The target is a PqqD family protein of an HPr-rel-A system, from *Rhodocyclus tenuis*; the chain used here may be only one domain of it. Structures and outcomes alike are computed: a model judges predicted interfaces, and nothing here is measured at the bench.

Target sequence: MIRYGLYSSSLVFRHFDGGDLSVVFDPRSGDTHLLDAVSFETCQVLVSGPATVDQIKRSMLVEFTAEDPAMICQAVDAAIERLRYSGLLGSVSN

Starting binder, a 92-residue minibinder: SSLEELIEKLKEKAEPYLTPEEKEKIDNMEITVEDEDGVLLGTEEDGAAQGLPLPPNATPAVTVDEDGNVVFVFAAQNEDGDVVFILIIVPN

Structure prediction before any mutation:
Amino acid sequence: MIRYGLYSSSLVFRHFDGGDLSVVFDPRSGDTHLLDAVSFETCQVLVSGPATVDQIKRSMLVEFTAEDPAMICQAVDAAIERLRYSGLLGSVSN
Amino acid sequence: SSLEELIEKLKEKAEPYLTPEEKEKIDNMEITVEDEDGVLLGTEEDGAAQGLPLPPNATPAVTVDEDGNVVFVFAAQNEDGDVVFILIIVPN
């Protein structure tokens, strides 16, 4: 089963009050990335350690109880792809 | 000065994300500096951004706030290694 992990333990997250805006700063590259709510919460799961897609989805379903479960699962898949494209996470190899 | 150089570099980094109308307003931008927890460290007028090193490859996060202002968020590390967030607000 594939697990995903953050590439860096030095990522800095900031949530801005009054909206759904969150950002992550990667000090390795100097890049700052805009995060939607599902992407932000996905990262919060991964700061505790590598997780499978199913573990992430279960956590997001607990976090976003007012939303359609299928839409949350789709949002998690999209978040993982976006975070991978941004160079922030990858699969943990054996 | 180093502050004036930082402001000019921030304007250059922000310009590609602006409409032509917003580009004409970029000189009215407001700059604030906050710590990792969102505590205000200062504004441009009180020199809070003075001496902060802009990363050579800094790429901002760009968004629009509730009032319709374009907001750029940069992050930098000061000489002590503390991360600060630089917010640039281009008023609508």

In the starting model, the binder lays its strands and a connecting loop against the target's strands. Three regions make the contact. At one end, binder E34 forms a salt bridge with target R14, and E36 rests against target V12. In the middle, the binder's fifth strand supplies V83, F85 and L87, which cover target V12, R14, F16, V23 and F25; V73 and A75 on the neighboring strand add contacts with F16 and F25. At the other end, the loop from P55 to T59 follows target S29, G30, D31 and T32. N57 hydrogen-bonds to the backbone of S29, T59 pairs backbone to backbone with T32 and also hydrogen-bonds to D31, and A61 sits on V23, T32 and L34. The first parent sequence is this starting design.

## Variant 1: V83->L

The edit is V83->L, on the binder's fifth strand. Binding to the target under V83->L is predicted to be impaired, by a plain margin, so the parent sequence stays as it is. In the parent, V83 fills a nonpolar spot against target V12 and F25. Leucine is just as greasy but larger, and the model returns no pose for it that can be trusted, so its new contacts can't be read. One inference is that the spot has little space for a longer side chain.

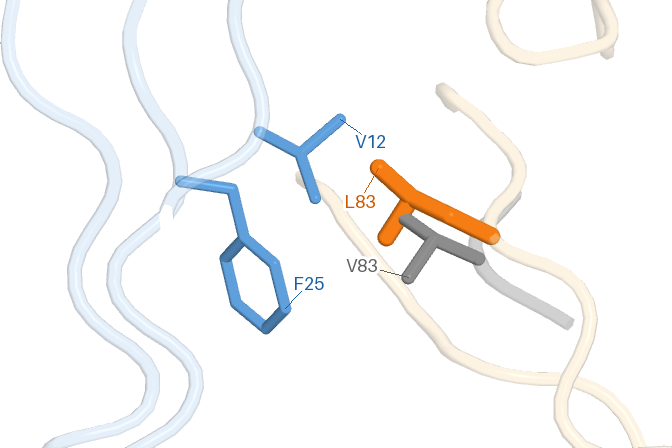
V83->L in close-up, with the old side chain gray, the new one orange and target residues V12 and F25 blue. Each close-up shows one of several predicted models, with close polar atoms joined by dashes; only those that persist from model to model count as bonds in the text.

## Variant 2: A75->W

The edit is A75->W, on the binder's fourth strand. Owing to A75->W, the complex is predicted to weaken plainly, and the parent sequence is kept. A75 is a small residue lying against target F25. Tryptophan could in principle stack on that phenylalanine, but it needs far more space than alanine does. The variant's pose is too uncertain to show where the ring goes; crowding between the two chains is the likelier explanation.

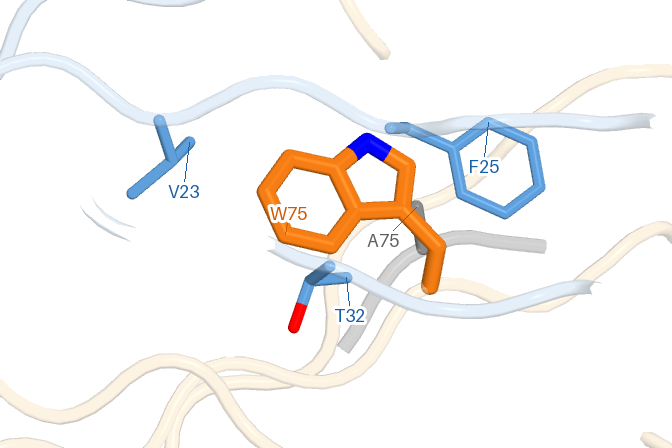
A75->W in close-up, with target residues V23, F25 and T32.

## Variant 3: P53->A

The edit is P53->A, in the loop that leads toward the binder's third strand. The P53->A variant looks like a far better binder than the running best, according to the prediction, and it becomes the new parent sequence. Neither the proline nor the alanine holds a lasting contact with the target. The changes appear nearby instead: P55 now also covers target F25, A61 gains a backbone-to-backbone hydrogen bond with target T32, and V73 reaches target V23. Alanine is less rigid than proline, so the loop may settle more easily against the target, though the contacts can't prove it.

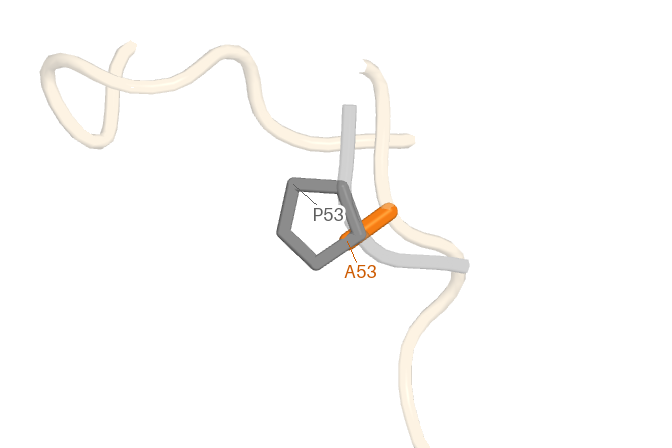
P53->A in close-up; no target residue lies close enough to be drawn.

## Variant 4: E36->D, A58->Q, A75->Q

Three edits come together: E36->D and A58->Q in loops, and A75->Q on the fourth strand. In terms of binding the target, the trio presumably makes the binder far inferior to the running best, so the parent sequence stands. In the parent, E36 lies against target V12, A58 only grazes G30 and D31, and A75 covers F25 while its backbone hydrogen-bonds to T32. None of the three replacements can be placed with confidence. Putting a larger, polar glutamine beside F25 is a plausible cost, but nothing here separates it from the other two edits.

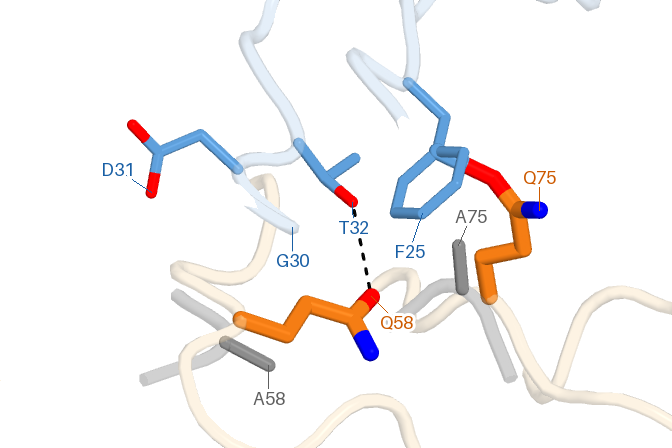
A75->Q and A58->Q in close-up, with target residues F25, G30, D31 and T32.

## Variant 5: P56->L, P60->N, A75->Y

The edits are P56->L and P60->N in the contact loop, and A75->Y on the fourth strand. The interaction between the target and this variant is predicted to suffer heavily, and the parent sequence is unchanged. P56 has only slight contact with target S29 and G30, and P60 with T32, whereas A75 sits squarely on F25. The model can't settle on a pose for the variant. Tyrosine, like tryptophan before it, is much bulkier than alanine and may crowd F25, but the two loop edits could share the blame.

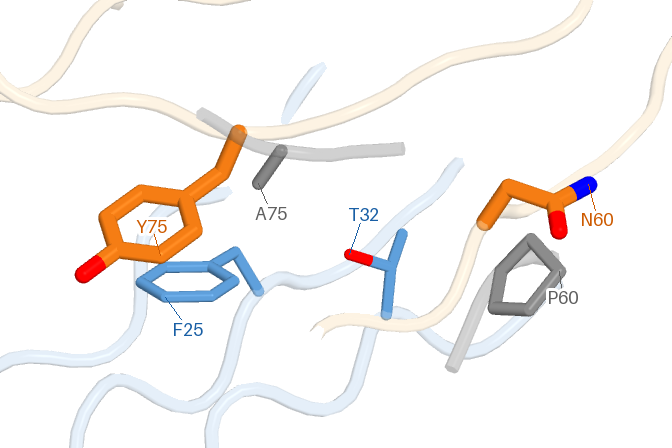
A75->Y and P60->N in close-up, with target residues F25 and T32.

## Variant 6: A49->L

The edit is A49->L, in a binder loop away from the target. Binding to the target under A49->L is predicted to be improved, by a plain margin, and the edit is carried forward into the parent sequence. Residue 49 has no lasting contact with the target before or after the change, so the contacts don't explain the gain. A larger nonpolar side chain might steady the binder's own fold, but that remains a guess.

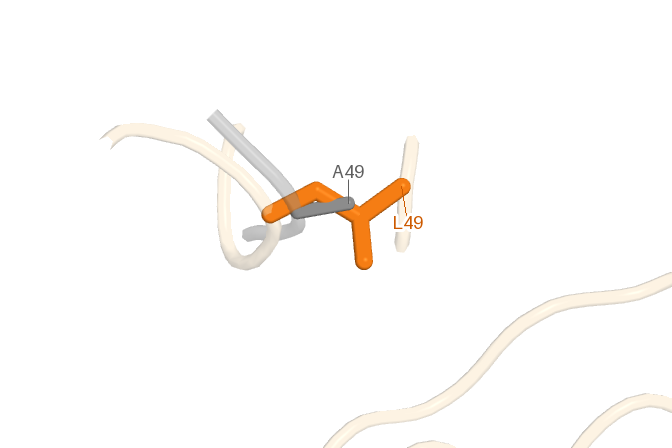
A49->L in close-up; no target residue lies close enough to be drawn.

## Variant 7: F85->H

The edit is F85->H, in the middle of the binder's fifth strand. Owing to F85->H, the complex is predicted to weaken severely, and the parent sequence remains in place. F85 is one of the best-connected residues in the interface, covering target V12, R14, V23 and F25. Histidine keeps a ring, but a smaller and more polar one, which probably suits this largely nonpolar patch poorly. No reliable pose emerges to show what replaces the lost packing.

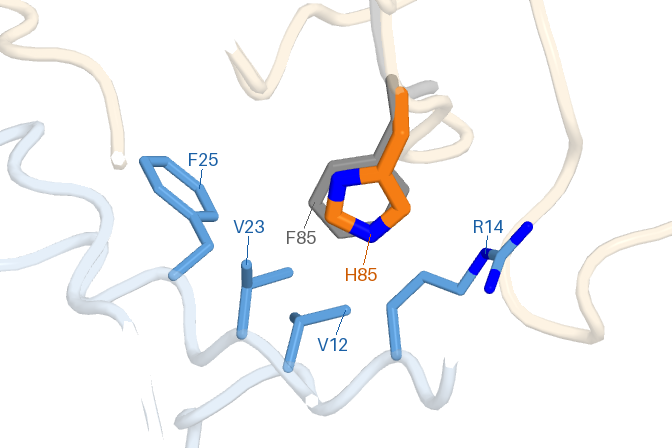
F85->H in close-up, with target residues V12, R14, V23 and F25.

## Variant 8: E36->Q, P55->V, P60->A

The edits are E36->Q, P55->V and P60->A, all in loops. This variant looks like a far worse binder than the running best, as modelled, so the parent sequence holds. Before the change, E36 lies on target V12, P55 covers F25 and G30, and P60 brushes T32. Afterward the placement is too doubtful to read. Glutamine removes a negative charge close to target R14, which may matter, but the three edits can't be told apart.

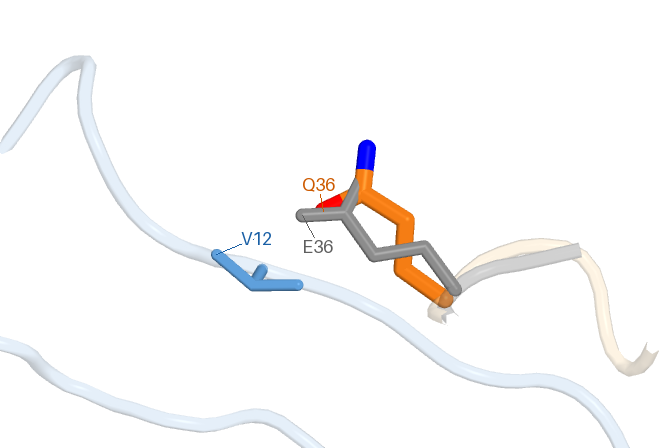
E36->Q in close-up, with target residue V12.

## Variant 9: P55->A, A75->L, F85->M

The edits are P55->A in the contact loop, A75->L on the fourth strand and F85->M on the fifth. In terms of binding the target, they presumably leave the binder far inferior to the running best, and the parent sequence is retained. All three positions touch target F25 in the parent; P55 also meets G30, and F85 reaches V12, R14 and V23 as well. The new side chains are all nonpolar, yet no dependable pose results. Greasiness alone may not be enough here, since the edits also change size and remove an aromatic ring.

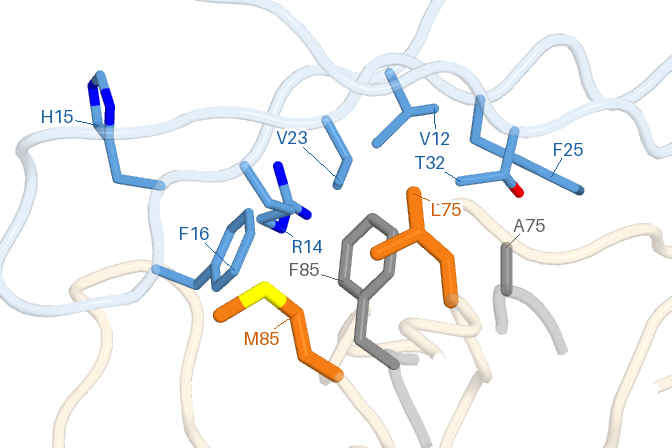
F85->M and A75->L in close-up, with target residues V12, R14, H15, F16, V23, F25 and T32.

## Variant 10: E34->L, N57->I, V62->I

The edits are E34->L on the first strand, N57->I in the contact loop and V62->I on the third strand. The interaction between the target and this variant is expected to suffer badly, and the parent sequence carries on. E34 holds the salt bridge with target R14, while N57 lightly touches S29 and D31, and V62 lightly touches L34. The variant has no trustworthy pose. Leucine can't pair with a positive charge, so losing the salt bridge is a reasonable suspect, though not an isolated one.

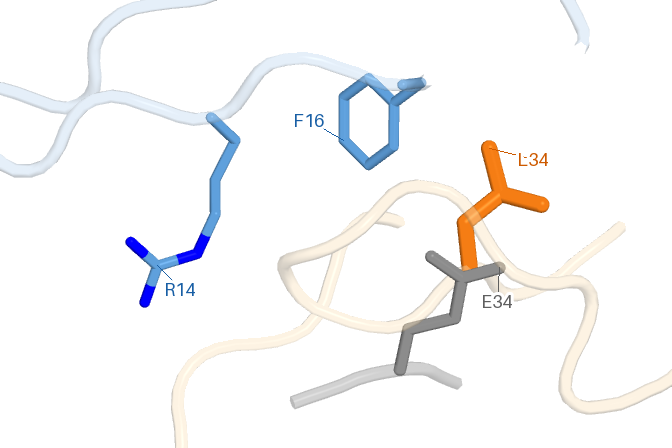
E34->L in close-up, with target residues R14 and F16.

## Variant 11: Q50->L

The edit is Q50->L, in the loop right beside L49. Binding to the target under Q50->L is predicted to be impaired, plainly rather than drastically, so the parent sequence is not updated. Residue 50 has no lasting target contact with either side chain. Elsewhere, T63 gains packing on target L21, while T59 loses its packing on D31. That mixed exchange doesn't clearly account for the result.

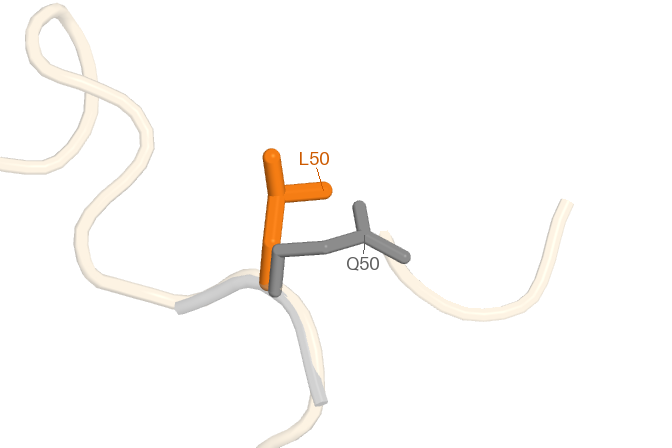
Q50->L in close-up; no target residue lies close enough to be drawn.

## Variant 12: E34->Y

The edit is E34->Y, on the binder's first strand. Owing to E34->Y, the complex is predicted to weaken by a large margin, and the parent sequence is kept. This time the pose can be read. The salt bridge with target R14 is gone, and Y34 packs on target F16 instead. A61 also loses its packing on V23, and L87 its packing on F16. The new aromatic contact seems not to make up for the missing negative charge opposite R14.

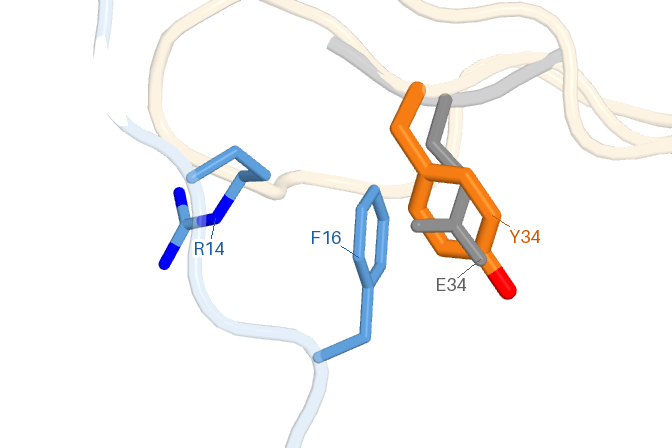
E34->Y in close-up, with target residues R14 and F16.

## Variant 13: K9->E, D35->S, P56->L

The edits are K9->E on the first helix, D35->S on the first strand and P56->L in the contact loop. This variant looks like a better binder than the running best, again as a prediction, and all three edits enter the parent sequence. K9 is clear of the target before and after. Residue 35 keeps its light touch on target R14, and residue 56 its light touch on S29 and G30. The one recorded gain is at E34, which keeps its salt bridge with R14 and now also packs on F16. That may contribute, but the gain belongs to the trio, not to any single edit.

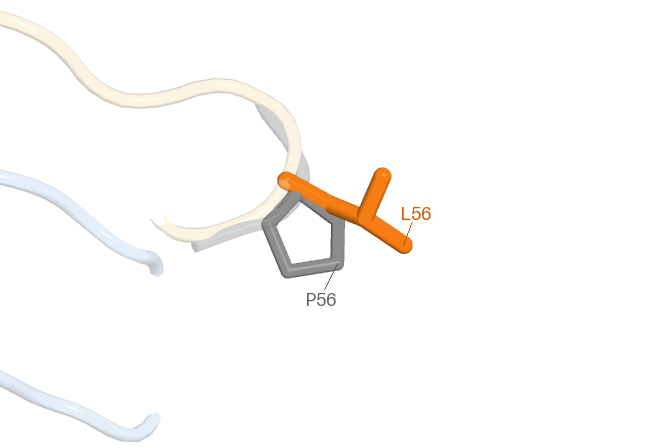
P56->L in close-up; no target residue lies close enough to be drawn.

## Variant 14: P55->K

The edit is P55->K, in the contact loop. In terms of binding the target, P55->K presumably makes the binder far inferior to the running best, and the parent sequence stays put. P55 covers target F25 and G30; K55 holds no steady contact with the target at all. A61 loses its packing on V23 and H33, and L87 its packing on F16. A long, charged lysine is a poor match for the nonpolar face of F25, which probably explains much of the loss.

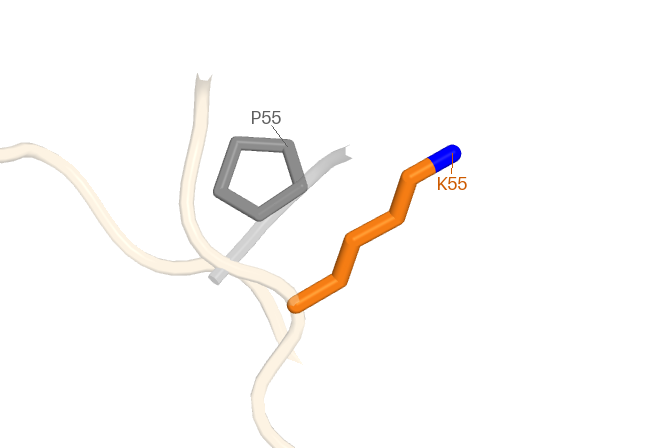
P55->K in close-up, with the old binder laid onto the new pose; no target residue lies close enough to be drawn.

## Variant 15: D37->Y, V83->I, L87->W

The edits are D37->Y in a loop, and V83->I and L87->W on the fifth strand. The interaction between the target and this variant is predicted to suffer greatly, so the parent sequence is unaltered. I83 still packs on target V12 and F25, just as V83 does. D37's slight contact with R14 disappears, and W87 only grazes F16, where L87 packs firmly. Near R14, E36 takes up a salt bridge but leaves V12, while E34 loses both its salt bridge and its packing on F16. The disturbance around R14 and F16 fits the outcome, without assigning it to one edit.

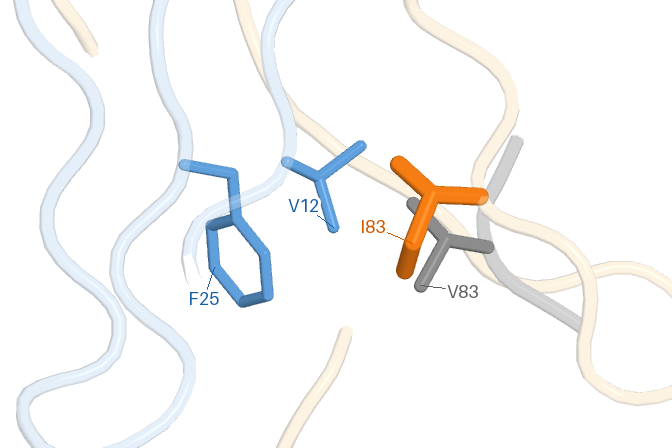
V83->I in close-up, with target residues V12 and F25.

## Variant 16: P60->Q

The edit is P60->Q, in the loop just before the third strand. Binding to the target under P60->Q is predicted to be impaired, by a plain margin, and the parent sequence goes on unchanged. Residue 60 brushes target T32 either way. Its neighbor A61 changes more, losing its packing on V23 and H33 and its backbone-to-backbone hydrogen bond with T32. Glutamine is more flexible than proline, so it may hold A61 less firmly in place.

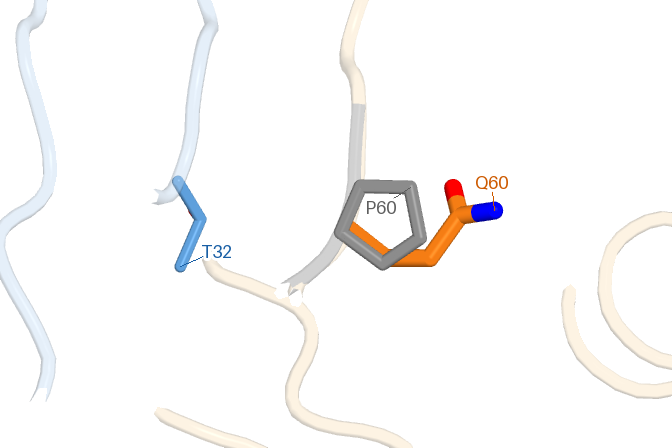
P60->Q in close-up, with target residue T32.

## Variant 17: V39->N

The edit is V39->N, in a loop away from the target. Owing to V39->N, the complex is predicted to stay about as strong as before, and the edit is not carried forward. Neither valine nor asparagine has a lasting target contact here. A61 loses its packing on target V23, a change that apparently costs little by itself.

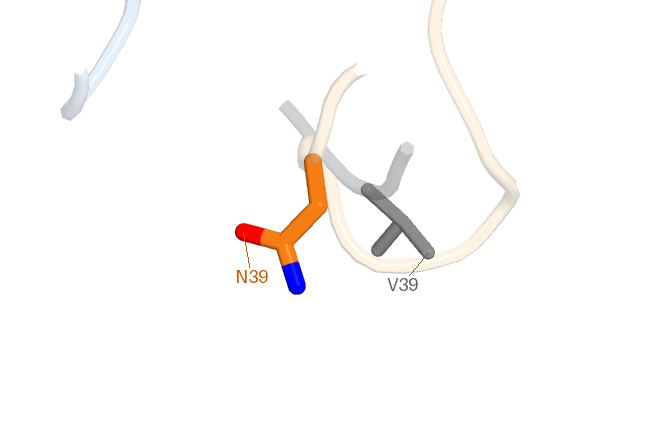
V39->N in close-up, with the old binder laid onto the new pose; no target residue lies close enough to be drawn.

## The final design

The overall best is the parent sequence from variant 13. It carries P53->A, A49->L, K9->E, D35->S and P56->L, and it is predicted to bind far better than the starting design.

Final binder: SSLEELIEELKEKAEPYLTPEEKEKIDNMEITVESEDGVLLGTEEDGALQGLALPLNATPAVTVDEDGNVVFVFAAQNEDGDVVFILIIVPN

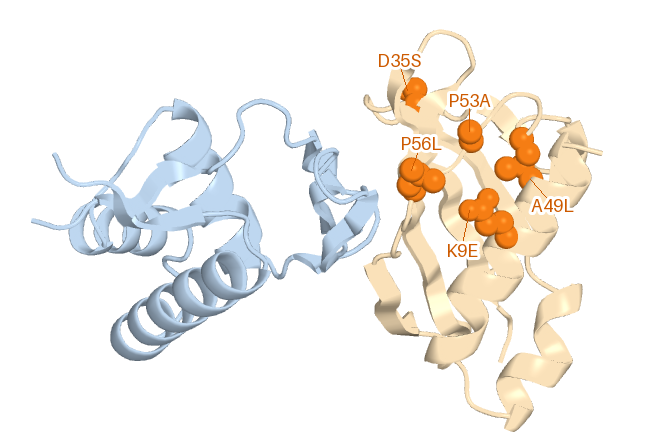
The whole final complex, with the target pale blue, the binder pale orange and the side chains that differ from the start shown as orange spheres.

## What this target wants from a binder

The predictions favor a nonpolar center flanked by an acidic contact and a closely fitting loop. At the center, F85 covers target V12, R14, F16, V23 and F25. A large, nonpolar aromatic suits it: histidine alone costs a great deal, and methionine appears only in a group that fares badly. V83 seems best left as valine, since leucine alone is worse; isoleucine keeps the contacts, but its own effect is hidden among other edits. A75 calls for a small side chain against F25. Tryptophan alone is worse, and glutamine, tyrosine and leucine all occur in groups that do far worse. L87 packs well on F16, while tryptophan there is tested only in company.

Beside target R14, position 34 wants a negative charge. Tyrosine alone loses the salt bridge and much of the predicted binding, and leucine fails within a group. E36 is best kept too, though its replacements are never tested alone.

Along target G30 to T32, P55 favors a compact, nonpolar fit, and lysine should be avoided; valine and alanine there remain unresolved. P60 is worth keeping, as glutamine alone disturbs A61, whose contacts with V23, T32, H33 and L34 help join the two chains. T59 adds backbone pairing with G30 and T32 and a hydrogen bond to D31. P56->L sits in one group that does far worse and another that does better, so its effect depends on its company or is small.

Positions away from the target still matter. P53->A and A49->L are each predicted to help without touching it, yet Q50->L, right next door, is predicted to hurt. Adding leucine to a distant loop is therefore no general rule, and such edits need testing one at a time.